# VH and VL Mutations in an Antibody Fv Against a PrtN Family Protein

The binder covers a mixed surface of helix, strand and loop on the target, a pyocin activator PrtN family protein from Pseudomonadaceae. The binder is an antibody Fv, a VH paired with a VL. All structures and outcomes here are computed at the binding interface, not measured, and whether any design really binds is unknown. Numbering runs sequentially along each chain as shown, so it differs from standard antibody schemes.

Target sequence: MNTLFLLMAQYHGQTIVSLSRVCADYFTHLTPANLRTKVSSGEIDLLIVSMELNEKTARGVHLSDLADYIDRQLSPAI

Starting design: VH: QVQLQQSGAELMNPGASVKISCKSTGYSITDTRMEWVKQRPGHGLEWMGEIYPRYGYTNHNEKFKGKAIFTADASSNTAYMELSSLTSEDSAVYYCARQDRRIRVLFAYWGQGTLVTVSA VL: DVLMTQTPLSLPVSLGDQASISCRSSQTLLDDGVTARLEWYLQKPGQSPKLLIYKLSNRFSGVPDRVSGSGSGTDFTLKISRVEAEDLGVYYCFQAYNYPFTFGGGTKLEIK

The predicted pose of the binder on its target:
């Protein structure tokens, strides 16, 4: 199962998806602001990048990083 | 210890192609992204792009689309970069580098570099 | 592309001096709850680059505490409080916030 391909299907072939949308879909217990804080502290191991040049509110997640995060949450701890 | 061992120096004719290898030991190449960096003699560093072998994902600096192809072979734990249609502008040292996920750094561990020289 | 401008291009010092290297981005790289990917690397002669500083100010493993990073917005600084021979080489800043990710042009730290 390739999680990245499933995510690309979910997000209609986009490779970078807005932080607010990722939060709504995969972090339903958090606000986007809470998610950003937890990512900054390292509590949530997720990479956030700028989606637009010179637009700091245009934050997004590359779907390969989201796929990696999801797969790591489902892996047994060793 | 994570180690990245690159293939040796290459002397190439213009118009040819070259394939540089980057063998990982101490870590599986499927567990992180592998980055490629170009350094021309006397010039700075340029991020060329990356491969994430687990997902078959590649991402290029637009400048290097059509110049570089990134591949990986999980069974040999080796990443590759192929450069095509070589010109003197491609004469450089090329590095592979690996992320450290805990600190989210792209270039935590570096290969030793591979010098490619394209004759005039 | 985000342009990363380093000054000076060459920084001659005596051993024991304090050194300060500037990196300026053409666009703001604010750490606004996002992991800021402003990093510093040292390349010693004949070697590959080595990570010194990540996330603006955090030292990588094995980096001495005389090396520090700071900055905000578009202005970033690497300081070495007391230069030793092992600090000589070329320093690069790097941003991993906007695609394509880009390096500064380098600053050569060398003995007078």
């Amino acid at each position: 199962m390739n999680t990245l391909f499933l995510l690309m299907a979910q997000y209609h072939g986009q490779t970078i998806v807005s932080l607010s949308r990722v939060c709504a879909d995969y972090f339903t217990h958090l606000t986007p602001a809470n998610l950003r804080t937890k990512v900054s502290s390292g509590e949530i191991d997720l990479l956030i990048v700028s989606m637009e040049l010179n637009e700091k509110t245009a934050r997004g997640v590359h779907l390969s990083d989201l796929a990696d995060y999801i797969d790591r949450q489902l892996s047994p701890a060793i | 210890q994570v180690q990245l061992q690159q293939s040796g120096a290459e002397l190439m004719n213009p118009g040819a192609s070259v394939k540089i290898s980057c063998k990982s030991t101490g870590y599986s190449i499927t567990d992180t992204r592998m980055e490629w960096v170009k350094q021309r003699p006397g010039h700075g560093l340029e991020w060329m792009g990356e491969i994430y072998p687990r997902y078959g994902y590649t991402n290029h600096n637009e400048k290097f689309k059509g110049k570089a192809i990134f591949t990986a072979d999980a069974s040999s734990n080796t990443a590759y970069m192929e450069l095509s249609s070589l010109t003197s502008e491609d004469s450089a040292v090329y590095y592979c580098a690996r992320q450290d996920r805990r600190i989210r750094v792209l270039f935590a561990y570096w290969g030793q570099g591979t010098l490619v020289t394209v004759s005039a | 592309d985000v342009l990363m401008t380093q000054t000076p291009l060459s920084l001659p010092v005596s051993l024991g001096d304090q050194a300060s290297i500037s990196c300026r981005s053409s666009q703001t790289l604010l750490d606004d709850g996002v992991t800021a990917r402003l990093e510093w690397y040292l390349q010693k002669p004949g070697q590959s680059p080595k990570l010194l500083i990540y996330k603006l100010s955090n030292r990588f493993s094995g980096v001495p505490d005389r090396v520090s990073g700071s900055g905000s917005g578009t202005d970033f600084t690497l300081k070495i409080s007391r230069v030793e021979a092992e600090d000589l080489g070329v320093y690069y800043c790097f941003q991993a916030y906007n695609y394509p990710f880009t390096f500064g042009g380098g600053t050569k730290l060398e003995i007078k």

The covered surface has three regions. One is acidic, with target Asp45, Asp65, Asp68 and Asp71, and has target Arg72 in its midst. VH faces this region with Arg33, Tyr52, Tyr55, Tyr57, Arg101 and Arg104. The second is a strand edge around target Val49 and Ser50, met by VL Tyr97, Asn98 and Tyr99. The third is basic, with target Arg36 and Arg59, and lies near VL CDR-L1. The starting design is the first baseline.

## VL T35D + N98S

T35D in CDR-L1 and N98S in CDR-L3 vs. the baseline, on predicted binding: advantage to the variant. It becomes the new baseline.

VL Thr35 makes only marginal contact with target Val39 and Ser40, whereas Asp35 rests against Ser40. VL Asn98 both hydrogen-bonds to and packs against target Ser50; Ser98 is smaller and keeps the hydrogen bond alone. Elsewhere, VL Asp32 gains a salt bridge with target Arg36 and VL Tyr97 reaches Ile48, while VL Gln27 gives up its packing on Leu53. The added negative charge probably suits this basic region, but the two mutations arrive together and their shares cannot be separated.

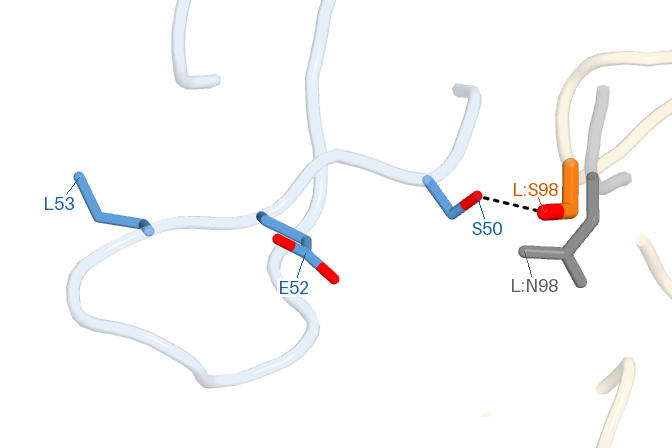
Close-up of VL N98S with target Ser50, Glu52 and Leu53; the old side chain is gray, the new one orange and the target's residues blue. Dashes in these pictures mark polar contacts in a single prediction; the discussion ignores those that don't recur across predictions.

## VH R104L

For R104L in CDR-H3, the predicted call is that it reduces binding, by a large margin. The baseline stays.

In this baseline, VH Arg104 forms salt bridges with target Asp45, Asp65 and Asp68 and packs against Asp45, although it also sits near the like-charged Arg72. Leu104 has no reliably modelled position at the interface. The likely reason is charge: leucine cannot pair with any of the three acids that arginine engages here.

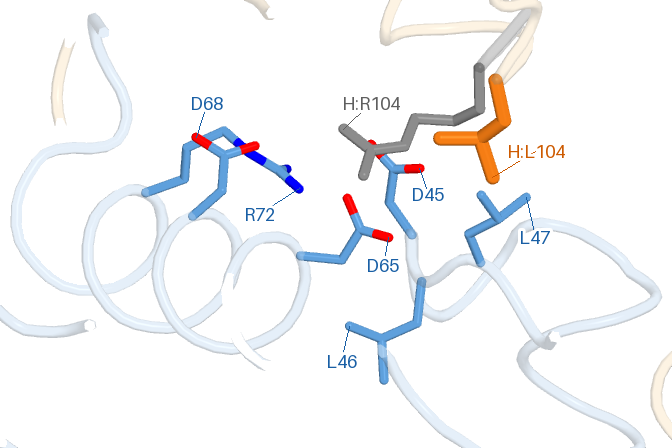
Close-up of VH R104L, the variant laid onto the earlier design's pose, with target Asp45, Leu46, Leu47, Asp65, Asp68 and Arg72.

## VH Y52R

Against the baseline, Y52R in CDR-H2 likely wins on binding. It is carried forward into the new baseline.

VH Tyr52 hydrogen-bonds to target Asp68 and packs against it. Arg52 holds the packing on Asp68, forms salt bridges with both Asp65 and Asp68, and adds a hydrogen bond and packing at Ser64. The neighbors adjust: VH Arg104 gives up its salt bridge with Asp45 and instead hydrogen-bonds to the backbone of Ser40, VH Arg33 loses a hydrogen bond to Ser64, and VH Arg101 now packs on Asp45. A positive side chain between two acids is the probable source of the gain.

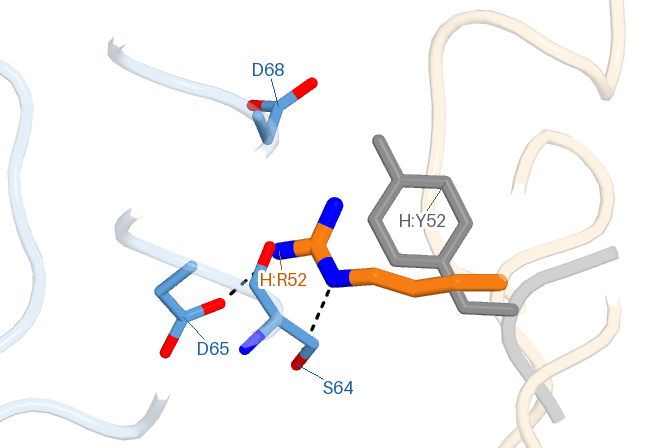
Close-up of VH Y52R with target Ser64, Asp65 and Asp68.

## VH Y57I

Y57I in CDR-H2 vs. the baseline, on predicted binding: a large advantage to the baseline, which is kept.

VH Tyr57 packs against target Leu4, His62 and Ser64 and hydrogen-bonds to His62. Ile57 retains only the contact with Ser64. Isoleucine is greasy enough for Leu4, but it is smaller than tyrosine and has no polar group to offer His62, which plausibly explains the drop.

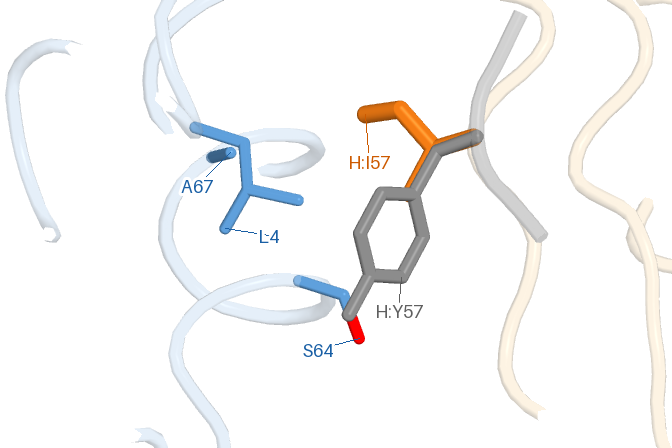
Close-up of VH Y57I, the old binder laid onto the new pose, with target Leu4, Ser64 and Ala67.

## VH R101F

For R101F in CDR-H3, the predicted call is that it does essentially nothing to binding. The baseline is unchanged.

VH Arg101 pairs with target Asp68 and packs on Asp45 and Arg72, but its charge also lies close to that of Arg72. Phe101 keeps the packing on Arg72 and drops the rest, and VH Arg104 loses its hydrogen bond to the backbone of Ser40. One reading is that losing the salt bridge is offset by removing the repulsion from Arg72.

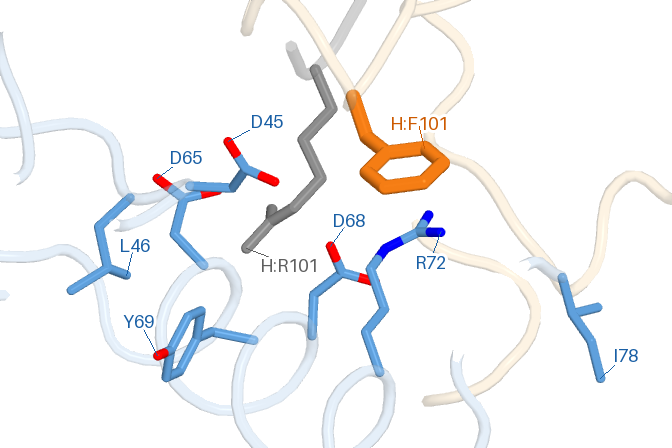
Close-up of VH R101F with target Asp45, Leu46, Asp65, Asp68, Tyr69, Arg72 and Ile78.

## VH R101E + VL Y99N

Against the baseline, R101E in CDR-H3 with Y99N in CDR-L3 likely loses on binding, and heavily. The baseline stays.

The old VH Arg101 has the contacts described above, with target Asp45, Asp68 and Arg72. VL Tyr99 lies at the other end of the site, packed against Ile16, Val49 and His62. Neither Glu101 nor Asn99 settles into a dependable modelled position. Glutamate brings negative charge toward two target acids, and asparagine is smaller and more polar than the tyrosine it replaces; either could do the harm, and this variant cannot say which.

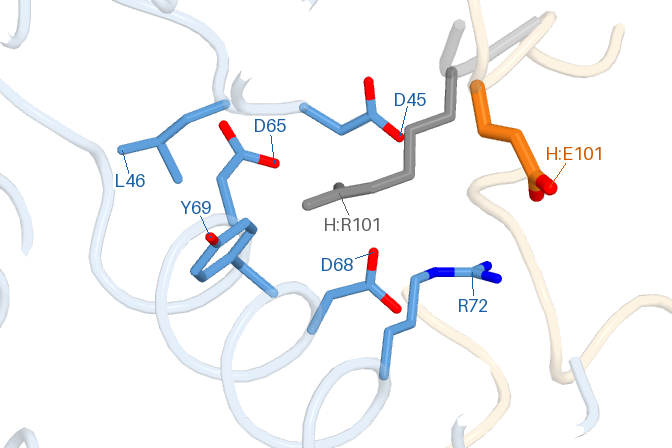
Close-up of VH R101E, the variant laid onto the earlier design's pose, with target Asp45, Leu46, Asp65, Asp68, Tyr69 and Arg72.

## VH D31Y

D31Y in CDR-H1 vs. the baseline, on predicted binding: a tie. The baseline is retained.

VH Asp31 touches the target through its own backbone, which hydrogen-bonds to Arg72. Tyr31 exchanges that for packing on target Ile78, and VH Arg54 gains a salt bridge and packing with Asp71. The new contacts look favorable on paper, yet the prediction does not move, and the contacts do not explain why.

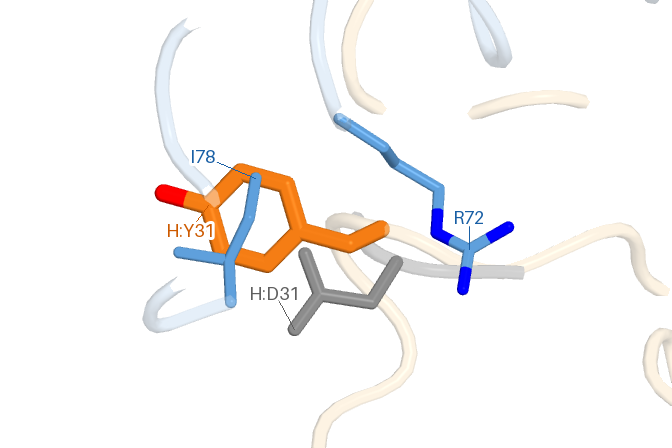
Close-up of VH D31Y with target Arg72 and Ile78.

## VH R52Y + VL S98N

For R52Y in CDR-H2 with S98N in CDR-L3, the predicted call is a large reduction in binding. The baseline stays, with VH Arg52 and VL Ser98 in place.

Both mutations restore residues of the starting design. VH Tyr52 recovers its hydrogen bond and packing at target Asp68 but loses the salt bridges with Asp65 and Asp68 and the contacts with Ser64. VL Asn98 actually gains at target Ser50, where Ser98 has only marginal contact in this baseline. VH Tyr57 also loses its packing on Ser64, and VH Arg104 its hydrogen bond to the backbone of Ser40. The lost positive charge at 52 is the likelier cause, in line with Y52R on its own, though the pair is not split here.

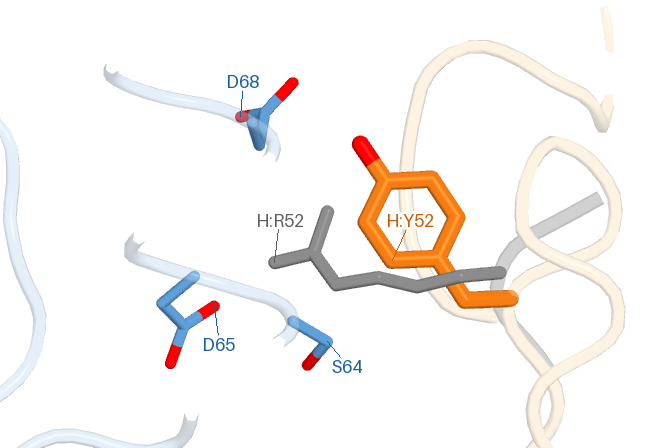
Close-up of VH R52Y with target Ser64, Asp65 and Asp68.

## VH Y55E

Against the baseline, Y55E in CDR-H2 likely loses on binding by a wide margin. The baseline holds.

VH Tyr55 packs on target Leu4, Ala67 and Asp68, hydrogen-bonds to the backbone of Ala67 and Asp68, and hydrogen-bonds to Asp71. Glu55 keeps only the packing on Leu4. The loss spreads to VH Tyr57, which no longer hydrogen-bonds to His62 or packs on Ser64, and to VH Arg104, which drops its hydrogen bond to the backbone of Ser40. A negative side chain beside Asp68 and Asp71 is probably repelled.

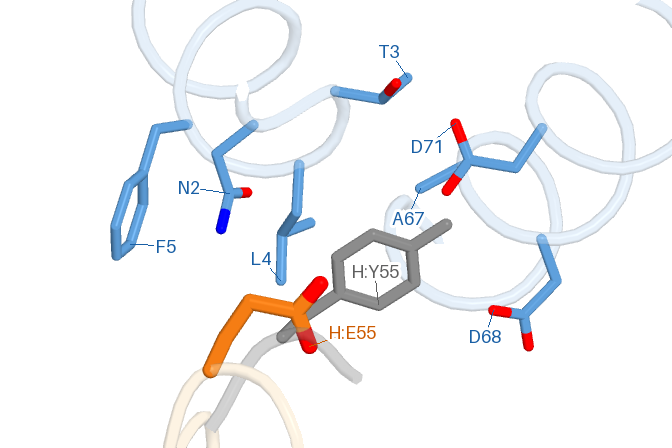
Close-up of VH Y55E with target Asn2, Thr3, Leu4, Phe5, Ala67, Asp68 and Asp71.

## VH R33F

R33F in CDR-H1 vs. the baseline, on predicted binding: a large advantage to the baseline, which carries on unchanged.

VH Arg33 has a single listed role, a salt bridge with target Asp65. Phe33 has no dependable placement in the model. Phenylalanine is large but uncharged, so it cannot replace that ionic pairing, and this is the most likely reason for the fall.

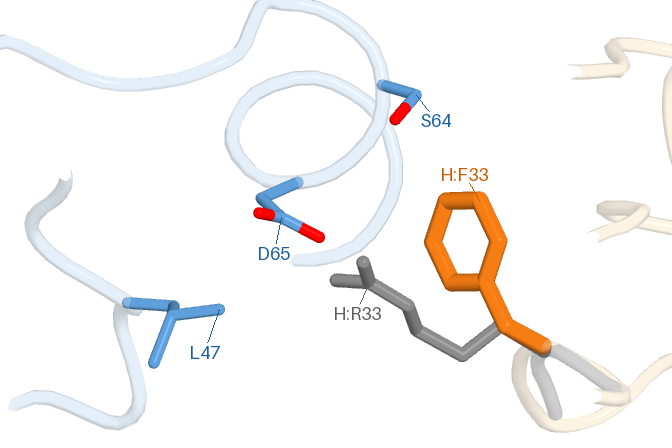
Close-up of VH R33F, the variant laid onto the earlier design's pose, with target Leu47, Ser64 and Asp65.

## VH R104W + VL Y97E

For R104W in CDR-H3 with Y97E in CDR-L3, the predicted call is no real change in binding. Neither mutation is carried forward.

In the current baseline, VH Arg104 hydrogen-bonds to the backbone of target Val39 and Ser40 and packs on Val39 and Leu47; it no longer pairs with the acids. Trp104 shifts to Asp45, Leu46, Leu47 and Asp65, with a hydrogen bond to the backbone of Asp45. VL Tyr97 loses its packing on Ile48, Val49 and Ser50 when it becomes glutamate, but the backbone-to-backbone hydrogen bond with Ser50 survives. VL Leu30 gains packing on Arg59, and VL Arg37 loses a hydrogen bond to the backbone of Ile48. Tryptophan's broad contact may compensate for what VL Glu97 gives up, but the pair leaves this open.

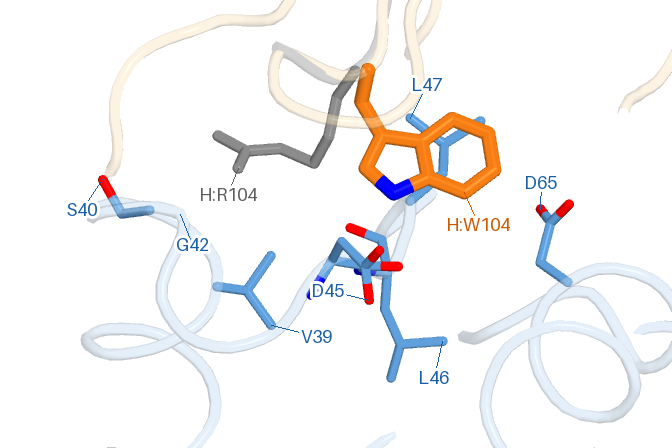
Close-up of VH R104W with target Val39, Ser40, Gly42, Asp45, Leu46, Leu47 and Asp65.

## VH N59D + VL D32N

Against the baseline, N59D in CDR-H2 with D32N in CDR-L1 likely ties on binding. The baseline remains.

VH residue 59 is peripheral, with slight contact to target His62 as either asparagine or aspartate. VL Asp32 hydrogen-bonds to and packs on target Ser40, while Asn32 only grazes Arg36. VH Tyr55 gains packing on Asn2, and VH Arg52 loses its salt bridge with Asp68. The contacts suggest a modest loss that the prediction does not show, and they do not explain the tie.

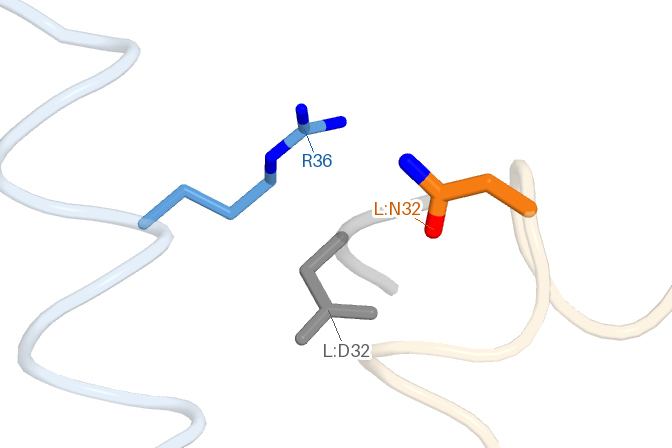
Close-up of VL D32N, the old binder laid onto the new pose, with target Arg36.

## VH R52H + VL Y97R

R52H in CDR-H2 with Y97R in CDR-L3 vs. the baseline, on predicted binding: a large advantage to the baseline, which stays.

VH His52 has only slight contact with target Ser64 and Asp68, and the salt bridges of Arg52 are gone. VL Arg97 keeps the backbone pairing with Ser50 and adds a hydrogen bond to the backbone of Val49, but loses packing on Ile48 and Val49 and comes close to the like-charged Arg59. VH Arg101 and VL Arg37 each lose a contact as well. Weaker charge pairing at 52 and repulsion at 97 are both plausible causes, and they are not separated.

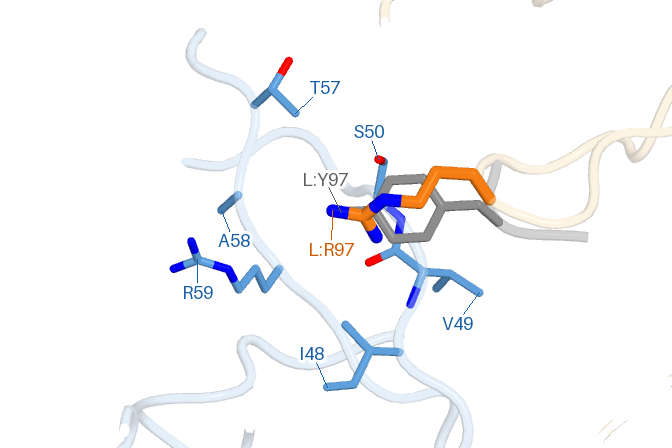
Close-up of VL Y97R with target Ile48, Val49, Ser50, Thr57, Ala58 and Arg59.

## VL K55N

For K55N in CDR-L2, the predicted call is that it does nothing notable to binding. The baseline is kept.

VL Lys55 hydrogen-bonds to target Ser40, at both its side chain and its backbone. Asn55 is shorter and has no lasting contact with the target, and VL Arg37 loses its hydrogen bond to the backbone of Ile48. The flat result suggests that these polar contacts at the rim contribute little.

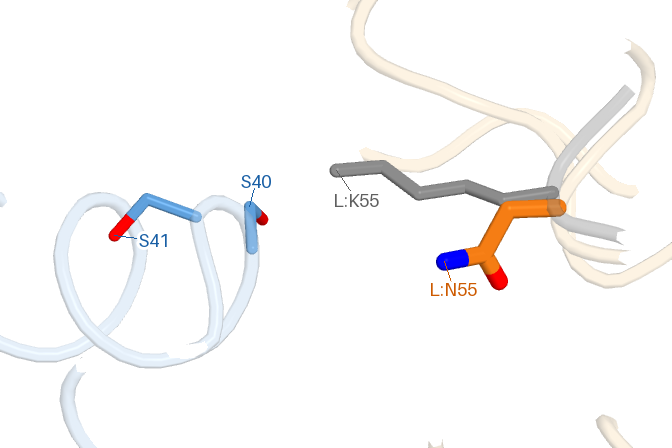
Close-up of VL K55N with target Ser40 and Ser41.

## VH R104L + VL L30D

Against the baseline, R104L in CDR-H3 with L30D in CDR-L1 likely wins on binding. Both mutations are carried forward.

VH Arg104 again starts from hydrogen bonds to the backbone of target Val39 and Ser40 and packing on Val39 and Leu47. Leu104 packs on Asp45, Leu46 and Leu47 instead. VL Leu30 has slight contact with target Arg59, whereas Asp30 forms salt bridges with both Arg36 and Arg59 and packs on Arg59. VL Arg37 loses its hydrogen bond to the backbone of Ile48. New charge pairing at VL 30 and greasy contact at VH 104 both fit the gain, but the credit stays shared.

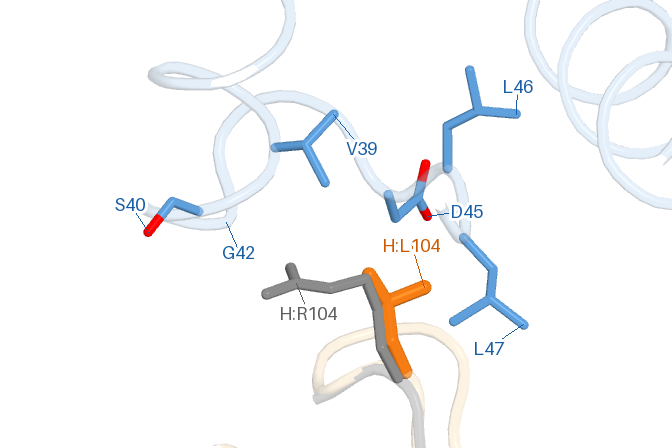
Close-up of VH R104L with target Val39, Ser40, Gly42, Asp45, Leu46 and Leu47.

## The final design

The last variant is the overall best, and its predicted binding is far better than that of the starting design. It carries VH Y52R + R104L and VL L30D + T35D + N98S.

Final design: VH: QVQLQQSGAELMNPGASVKISCKSTGYSITDTRMEWVKQRPGHGLEWMGEIRPRYGYTNHNEKFKGKAIFTADASSNTAYMELSSLTSEDSAVYYCARQDRRILVLFAYWGQGTLVTVSA VL: DVLMTQTPLSLPVSLGDQASISCRSSQTLDDDGVDARLEWYLQKPGQSPKLLIYKLSNRFSGVPDRVSGSGSGTDFTLKISRVEAEDLGVYYCFQAYSYPFTFGGGTKLEIK

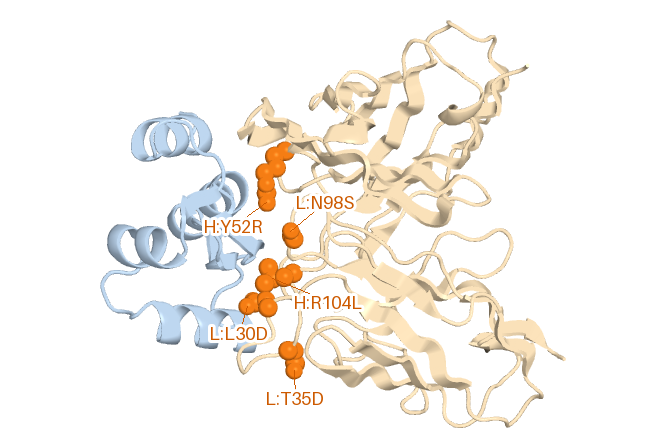
The whole final complex, with the target pale blue, the binder pale orange and the side chains that differ from the start as orange spheres.

## What this target wants from a binder

The predictions favor positive charge from VH against the target's acidic region. Arg33 pairs with target Asp65 and Arg52 with Asp65 and Asp68; losing the first, or gaining the second, shifts the outcome with no other mutation present. Beside them, Tyr55 and Tyr57 need to stay aromatic and polar: glutamate at 55 and isoleucine at 57 each cost heavily alone.

VH 104 depends on its surroundings. Leucine is costly while arginine there pairs with the acids, but it sits in a better design once Arg52 is present and L30D comes with it. VH 101 tolerates phenylalanine; glutamate is a doubtful choice, tested only alongside VL Y99N.

On VL, the predictions favor negative charge near target Arg36 and Arg59, as with Asp30, though its benefit is never isolated. At VL 97, the backbone pairing with target Ser50 survives every change tried, and arginine near Arg59 is best avoided, with the caution that it was paired with R52H. Tyr99 offers packing on Ile16, Val49 and His62 that is sensible to keep, but its own weight is unresolved. VH 31 and VL 55 look permissive, so they are poor places to expect large gains.